User: How does this 90-residue minibinder sit on the tRNA-binding domain of methionine--tRNA ligase from Methanocorpusculum labreanum?

Target: DVAKLDLRVGRVVKAERVPKTTKLLRLQVDIGTEVRQIVSGIADVYTPEEMVDKKIIVVVNLKPAKFRGEESNGMLFAAGEEASLLVPLKDVPEGTKVH

Starting design: SKELEKEADKVLSDEFKAVFYAGKETMPPEEFEEMGEEFVRLGKLGFGSLRAAQRLLDEAEDDDEKYDEAVDAYMKARILKVQLYLKAQQ

A model of the two together, with the target as the first chain:
């Protein structure tokens, strides 16, 4: 029995490289009801600077994971080997549910 | 395939197995076989549960190269789990 994933639009409010890793960014993502940290392996494609204020699609109901002591409470979505981020085409508020 | 299912039963946690079998029920067979094979491959490497994968990361904490390899594998396993969940919800 597979639980339904909860997908939301989130806005990146802060982004930094995770120390002692080459591919990880830690992102502070506003999902409408809270800001949460998401750690993602996109640093070789996206800089921290270009991530700030970007609206992205995130999974918000995953069990947390930890990377170099940094907790990750979600997962962002990207397409293809190029890690092209999935974003809303029309501007919608953070927290908007994807269905 | 039946052999893929046997391997999945052996190397994947209950949570990951639930996702694997939901994908089998809902996906085109060729697509499922491809994704399922990768899921099982990661399970054979020790990343067949999030708890076990986290333990492997913790064990590699003091070796940056080993840690990066383990992170890459763990991230792939988490991504595959989400992809299978999404396919199962269609």
């Amino acid at each position: 029995d597979v639980a339904k994933l909860d997908l939301r639009v989130g806005r990146v409010v802060k982004a930094e490289r995770v120390p002692k890793t080459t591919k990880l960014l830690r992102l502070q993502v506003d999902i409408g009801t809270e800001v949460r940290q998401i750690v993602s392996g996109i640093a070789d494609v996206y800089t921290p600077e270009e991530m700030v204020d970007k609206k992205i699609i995130v999974v918000v109901n995953l069990k947390p994971a930890k990377f170099r002591g940094e907790e990750s409470n979600g997962m962002l979505f990207a397409a293809g080997e190029e890690a092209s981020l999935l974003v809303p085409l029309k501007d919608v508020p953070e927290g908007t549910k994807v269905h | 395939s039946k052999e893929l299912e046997k391997e999945a039963d052996k190397v994947l946690s209950d949570e990951f197995k639930a996702v694997f079998y939901a994908g089998k029920e809902t996906m085109p067979p060729e697509e499922f076989e491809e994704m399922g094979e990768e899921f099982v491959r990661l399970g054979k490497l020790g990343f067949g549960s999030l708890r076990a994968a986290q333990r492997l990361l913790d064990e590699a904490e003091d070796d940056d190269e080993k840690y990066d390899e383990a992170v890459d594998a763990y991230m792939k396993a988490r991504i595959l789990k989400v992809q299978l969940y999404l396919k199962a919800q269609q």

Reply: Mainly through its fifth helix. Binder Val71, Tyr74 and Met75 gather around target Phe67, on a strand, while binder Val82 and Leu86 meet target Phe77. Binder Glu15 and Asp64 form salt bridges with target loop residues Lys63 and Arg68, respectively. All structures and effects on binding here are computed predictions, not measurements. Each mutant is compared with the parent sequence, the best design so far.

User: Give a verdict on p.Leu57Tyr: tighter, looser, or the same binding?

Reply: Looser, as predicted. Binder Leu57, in helix 4, rests against target Phe67. A larger, more polar tyrosine may fit poorly there, but the mutant has no reliable pose to check.

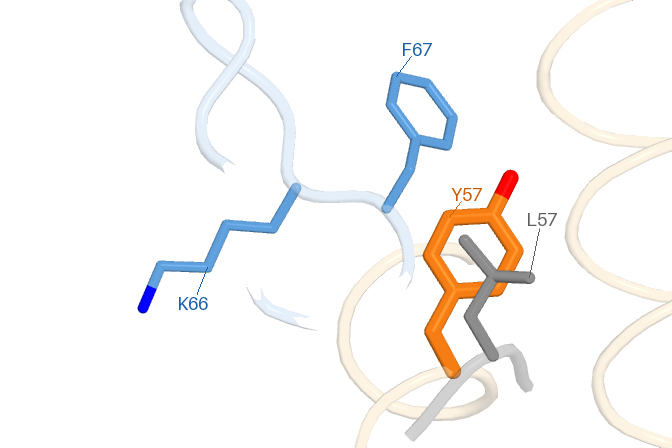
Binder p.Leu57Tyr near target Lys66 and Phe67, with the old side chain gray, the new one orange and target residues blue. Here and below, any dashes link polar atoms that lie close in one sampled model; a bond that most other predictions lack is treated as absent in the text.

User: Would you keep p.Gln54Leu or drop it?

Reply: Drop it; predicted binding suffers greatly. Binder Gln54 lies against target Lys66 and hydrogen-bonds to its backbone. Leucine's side chain cannot make that bond, a plausible cause, though its placement is uncertain.

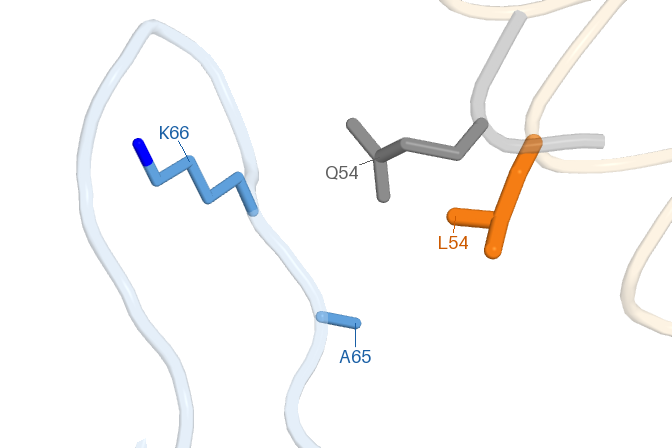
Binder p.Gln54Leu with target Ala65 and Lys66.

User: Where does p.Asp64Tyr land relative to the parent sequence?

Reply: Below it in the predictions. Tyrosine removes the negative charge that pairs binder Asp64 with target Arg68, which probably matters, although no dependable pose emerges.

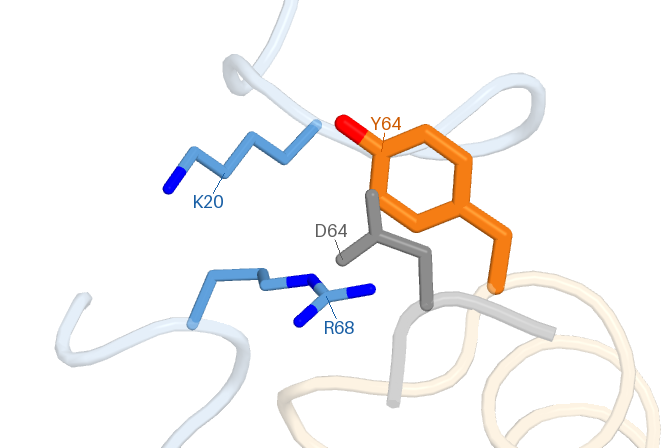
Binder p.Asp64Tyr with target Lys20 and Arg68.

User: Does p.Val19Trp weaken or strengthen the association?

Reply: It is predicted to weaken it. Binder Val19, in helix 2, only grazes target Val2. That marginal contact doesn't explain the loss, and the tryptophan cannot be placed with confidence.

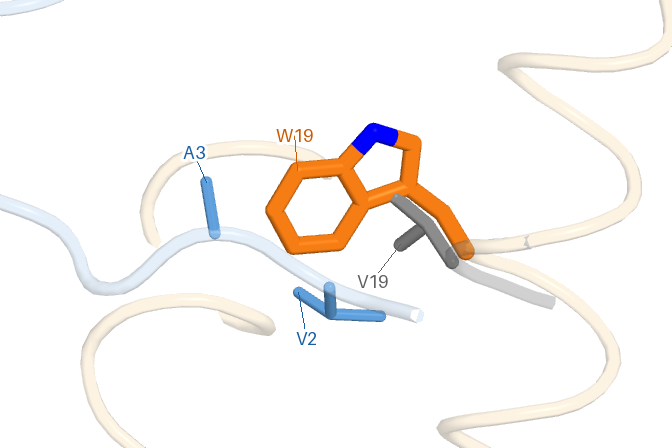
Binder p.Val19Trp, overlaid on the parent's pose, with target Val2 and Ala3.

User: What happens to binding with p.Tyr67Val and p.Val82Thr together?

Reply: It is expected to fall sharply. Binder Tyr67 leans on target Arg68 and bonds to its backbone, while binder Val82 nestles among target Leu62, Met75 and Phe77. One substitution removes a hydrogen-bonding ring, and the other brings a hydroxyl to a hydrophobic patch. The pose is unresolved, and either or both could be responsible.

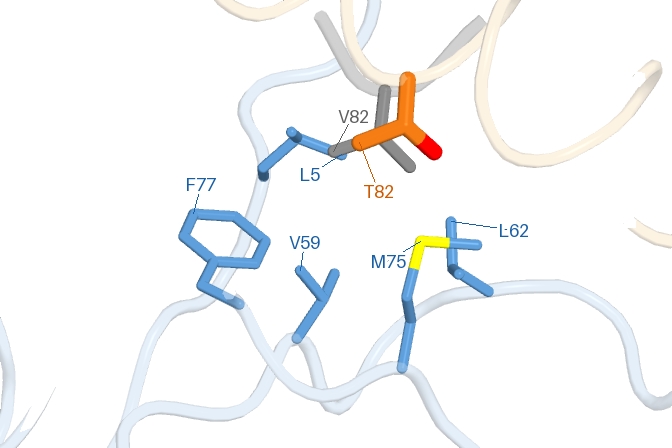
Binder p.Val82Thr, overlaid on the parent's pose, with target Leu62, Met75 and Phe77.

User: Is p.Met75Ser tighter, looser, or the same?

Reply: Much looser, by prediction. The binder's Met75 reaches target strand residues Val39, Ser40 and Phe67. Short, polar serine presumably leaves that space unfilled, though the mutant has no trustworthy pose.

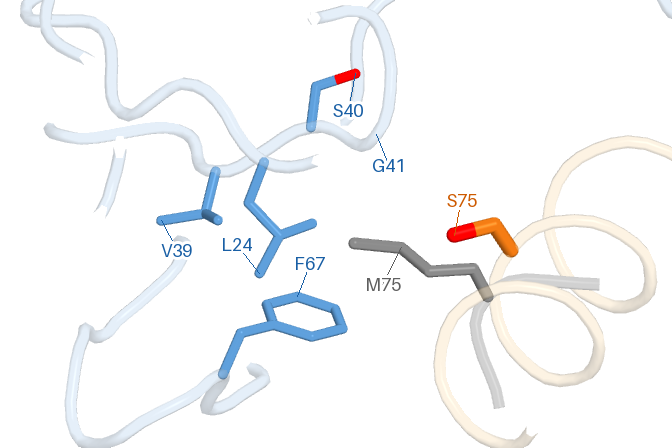
Binder p.Met75Ser with target Val39, Ser40 and Phe67.

User: Keep or drop p.Val82Ile?

Reply: Drop it; modelled binding suffers. Isoleucine stays hydrophobic but adds a carbon where valine already meets target Leu62, Met75 and Phe77. Space may be tight, but the uncertain pose cannot confirm crowding.

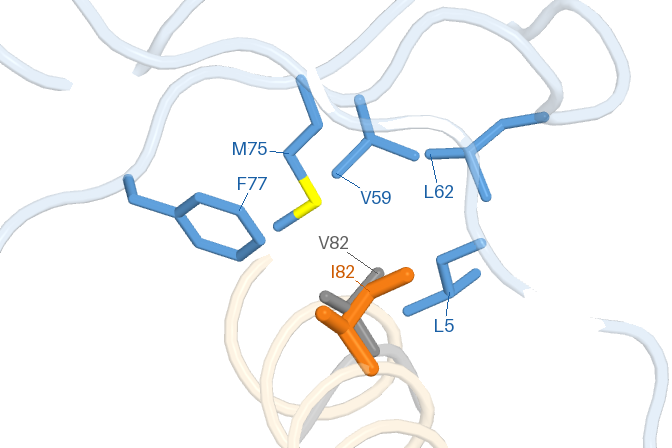
Binder p.Val82Ile with target Leu62, Met75 and Phe77.

User: Where does the mutant with p.Val71Ala and p.Ile79Ala land?

Reply: Above the parent sequence in predicted binding, so both substitutions carry forward. Binder Ala71 keeps target Phe67 but gives up Leu24, and binder Ala79 only brushes target Met75, where isoleucine packs more fully. Meanwhile binder Asp64 gains contact with target Lys20, and binder Asp68 meets target Thr22 and bonds to its backbone. Smaller side chains may let helix 5 settle against that loop, but neither substitution can take sole credit.

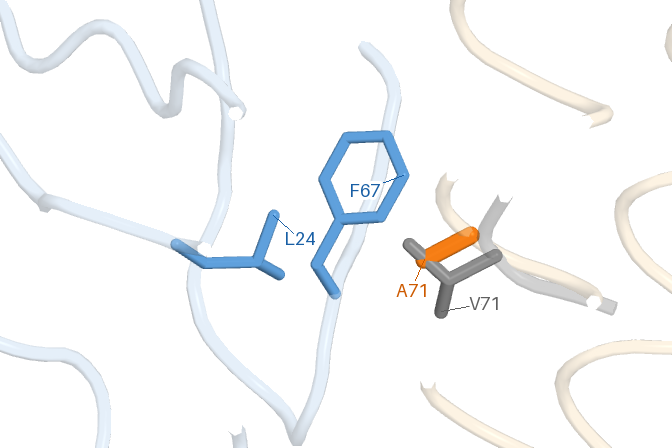
Binder p.Val71Ala with target Leu24 and Phe67.

User: Does p.Tyr85Ile weaken or strengthen the association?

Reply: Neither appreciably, as modelled, so tyrosine stays. Binder Tyr85 now covers target Val2 through Leu5, hydrogen-bonding to the backbone of Val2, Ala3 and Lys4. Isoleucine retains only the packing against target Val2 and Leu5, suggesting that hydrophobic contact may suffice here.

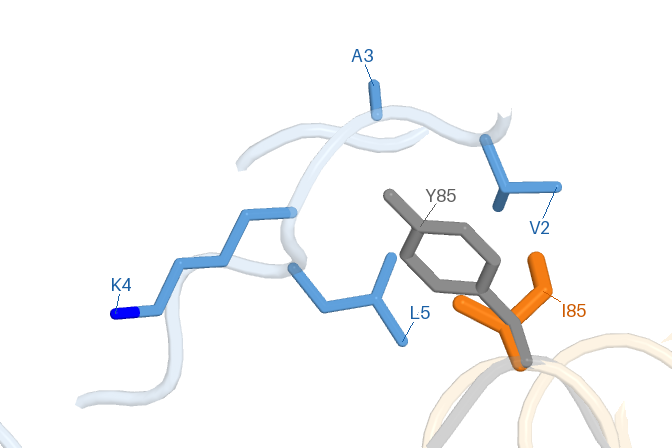
Binder p.Tyr85Ile with target Val2, Ala3, Lys4 and Leu5.

User: What happens to binding with p.Gln54Trp?

Reply: Predicted binding drops steeply. The bulky ring probably cannot reproduce glutamine's bond to the target Lys66 backbone, though there is no reliable pose to inspect.

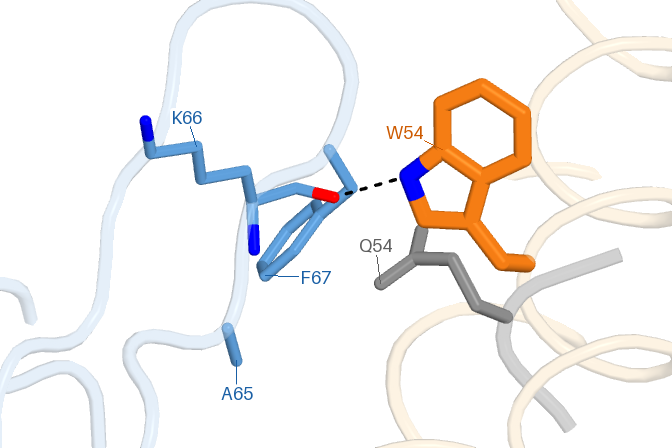
Binder p.Gln54Trp with target Ala65, Lys66 and Phe67.

User: What is the verdict on p.Ala71Leu with p.Ala79Ile?

Reply: Looser, in the prediction. Binder Leu71 reaches target Leu24 as well as Phe67, while binder position 79 still only skims target Met75. Binder Asp64 loses target Lys20, and binder Tyr67 loses target Thr21 and Phe67. Gains elsewhere, including a salt bridge from binder Asp72 to target Lys23, apparently don't compensate.

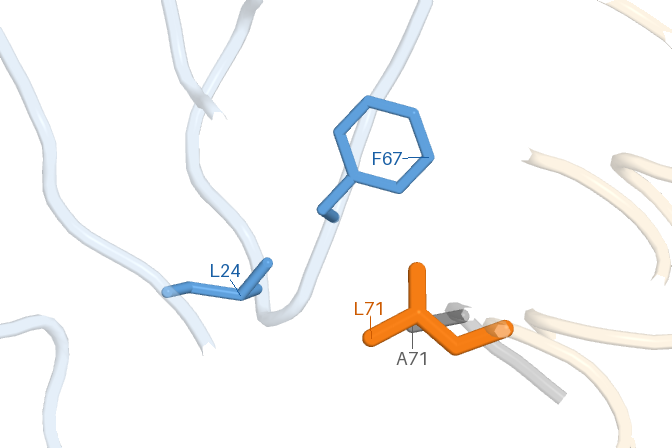
Binder p.Ala71Leu in the double mutant, with target Leu24 and Phe67.

User: Would you keep p.Gln54Glu?

Reply: No; computed binding suffers. Glutamate has glutamine's shape but lacks its hydrogen-bond donor, and it holds no lasting target contact. Together with leucine and tryptophan, this suggests that the target Lys66 backbone favors the amide.

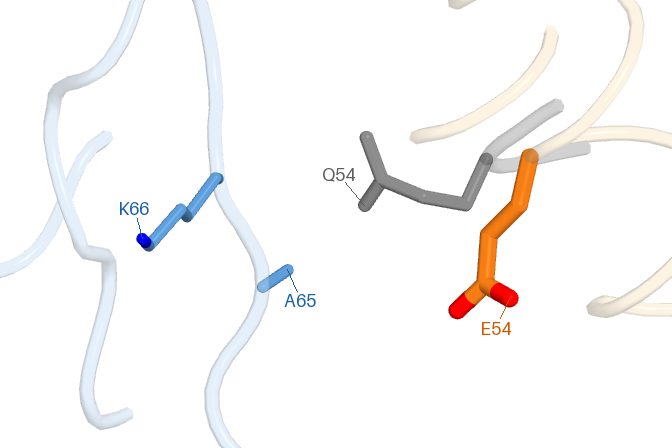
Binder p.Gln54Glu with target Ala65 and Lys66.

User: Where does p.Arg78Ser land?

Reply: Below the parent sequence, as predicted. Binder Arg78 lies against target Met75, which serine scarcely reaches. The long side chain seems useful for packing, and a new salt bridge between binder Asp72 and target Lys23 doesn't rescue the mutant.

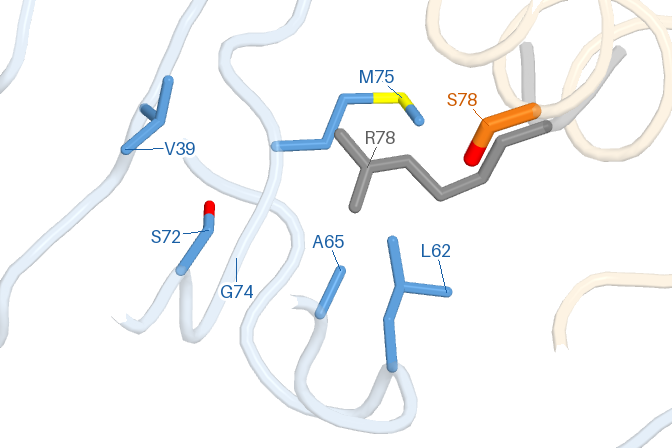
Binder p.Arg78Ser with target Ala65, Gly74 and Met75.

User: Does p.Ala71Leu alone weaken or strengthen the association?

Reply: It weakens the modelled association. Leucine again adds target Leu24, and other contacts appear, including a salt bridge from binder Glu15 to target Lys63. Yet binder Asp64 again loses target Lys20, and binder Tyr67 loses target Thr21 and Phe67. Bulk at position 71 thus seems enough to disturb how the helix sits.

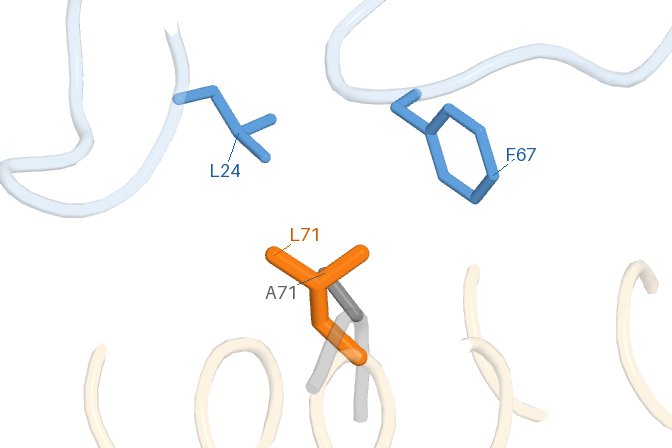
Binder p.Ala71Leu with target Leu24 and Phe67.

User: What happens to binding with p.Gln89Glu?

Reply: It is expected to go down. Binder Gln89 rests on target Lys4, whereas glutamate makes only glancing contact with target Ala3 and Lys4. Despite the opposite charges, no salt bridge appears to replace the packing.

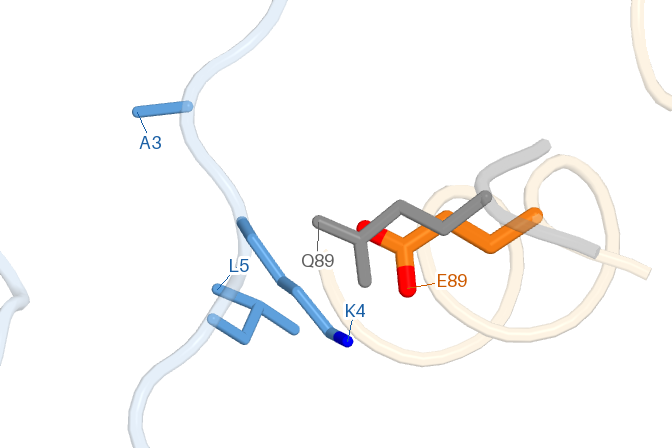
Binder p.Gln89Glu with target Ala3, Lys4 and Leu5.

User: And p.Leu50Asp: tighter, looser, or the same?

Reply: Much tighter by prediction, and this becomes the parent sequence. Binder Leu50, in helix 4, has no persistent target contact, and aspartate just brushes target Lys63. However, binder Arg78 gains a hydrogen bond to that lysine's backbone and packing against target Ala65. Attraction between acid and lysine may help seat this region.

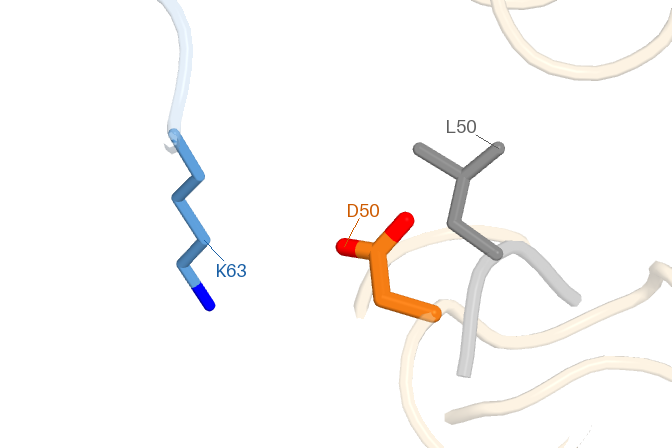
Binder p.Leu50Asp with target Lys63.

User: Keep or drop p.Arg51Glu?

Reply: Keep it; predicted binding improves, so it joins the parent sequence. Neither residue at this helix 4 position touches the target consistently, so contacts don't explain the gain. The charge reversal may suit a site rich in lysine and arginine.

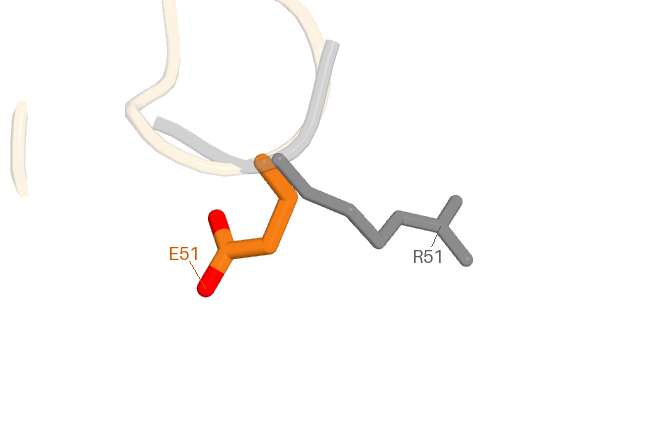
Binder p.Arg51Glu, with no target residue close enough to draw.

User: Where does p.Glu61Ile land?

Reply: About on par in the predictions, so glutamate stays. Binder position 61 bonds to target Arg68 through its own backbone, which isoleucine does too. Binder Tyr67 loses contact with target Thr21 at no evident cost.

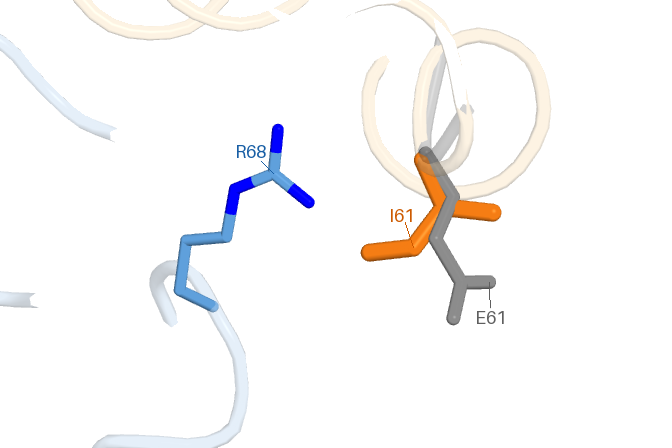
Binder p.Glu61Ile with target Arg68.

User: Which design comes out best overall?

Reply: The one carrying p.Leu50Asp, p.Arg51Glu, p.Val71Ala and p.Ile79Ala. Its predicted binding is far better than the starting design's, and its interface is modelled with confidence.

Final design: SKELEKEADKVLSDEFKAVFYAGKETMPPEEFEEMGEEFVRLGKLGFGSDEAAQRLLDEAEDDDEKYDEAADAYMKARALKVQLYLKAQQ

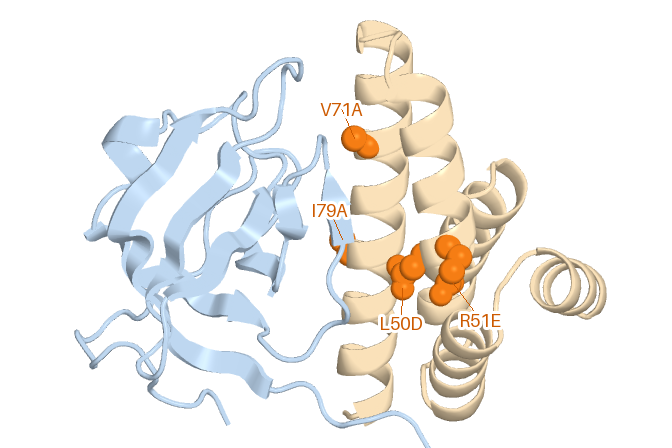
The final complex, with the target pale blue, the binder pale orange and side chains that differ from the start as orange spheres.

User: What does this target want from a binder?

Reply: The predictions favor a closely fitted hydrophobic face. Binder Leu57, Tyr74 and the long Met75 surround target Phe67, with a small alanine at 71, accompanied by another at 79. Binder Val82 and Leu86 cover the patch around target Phe77, while binder position 85 accepts tyrosine or isoleucine.

Around that face, they favor hydrogen bonds to the target backbone from binder Gln54, Tyr67, Asp68 and Arg78. Acids suit the basic loops: binder Glu15, Asp64 and Asp72 pair with target Lys63, Arg68 and Lys23, respectively, and acids at binder positions 50 and 51 help with little or no direct contact.

They disfavor the bulkier residues tried at binder positions 19, 57, 64, 71 and 82, serine at 75 or 78, and every tested replacement of Gln54. Negative charge also needs the proper place, since glutamate at 54 or 89 lowers predicted binding.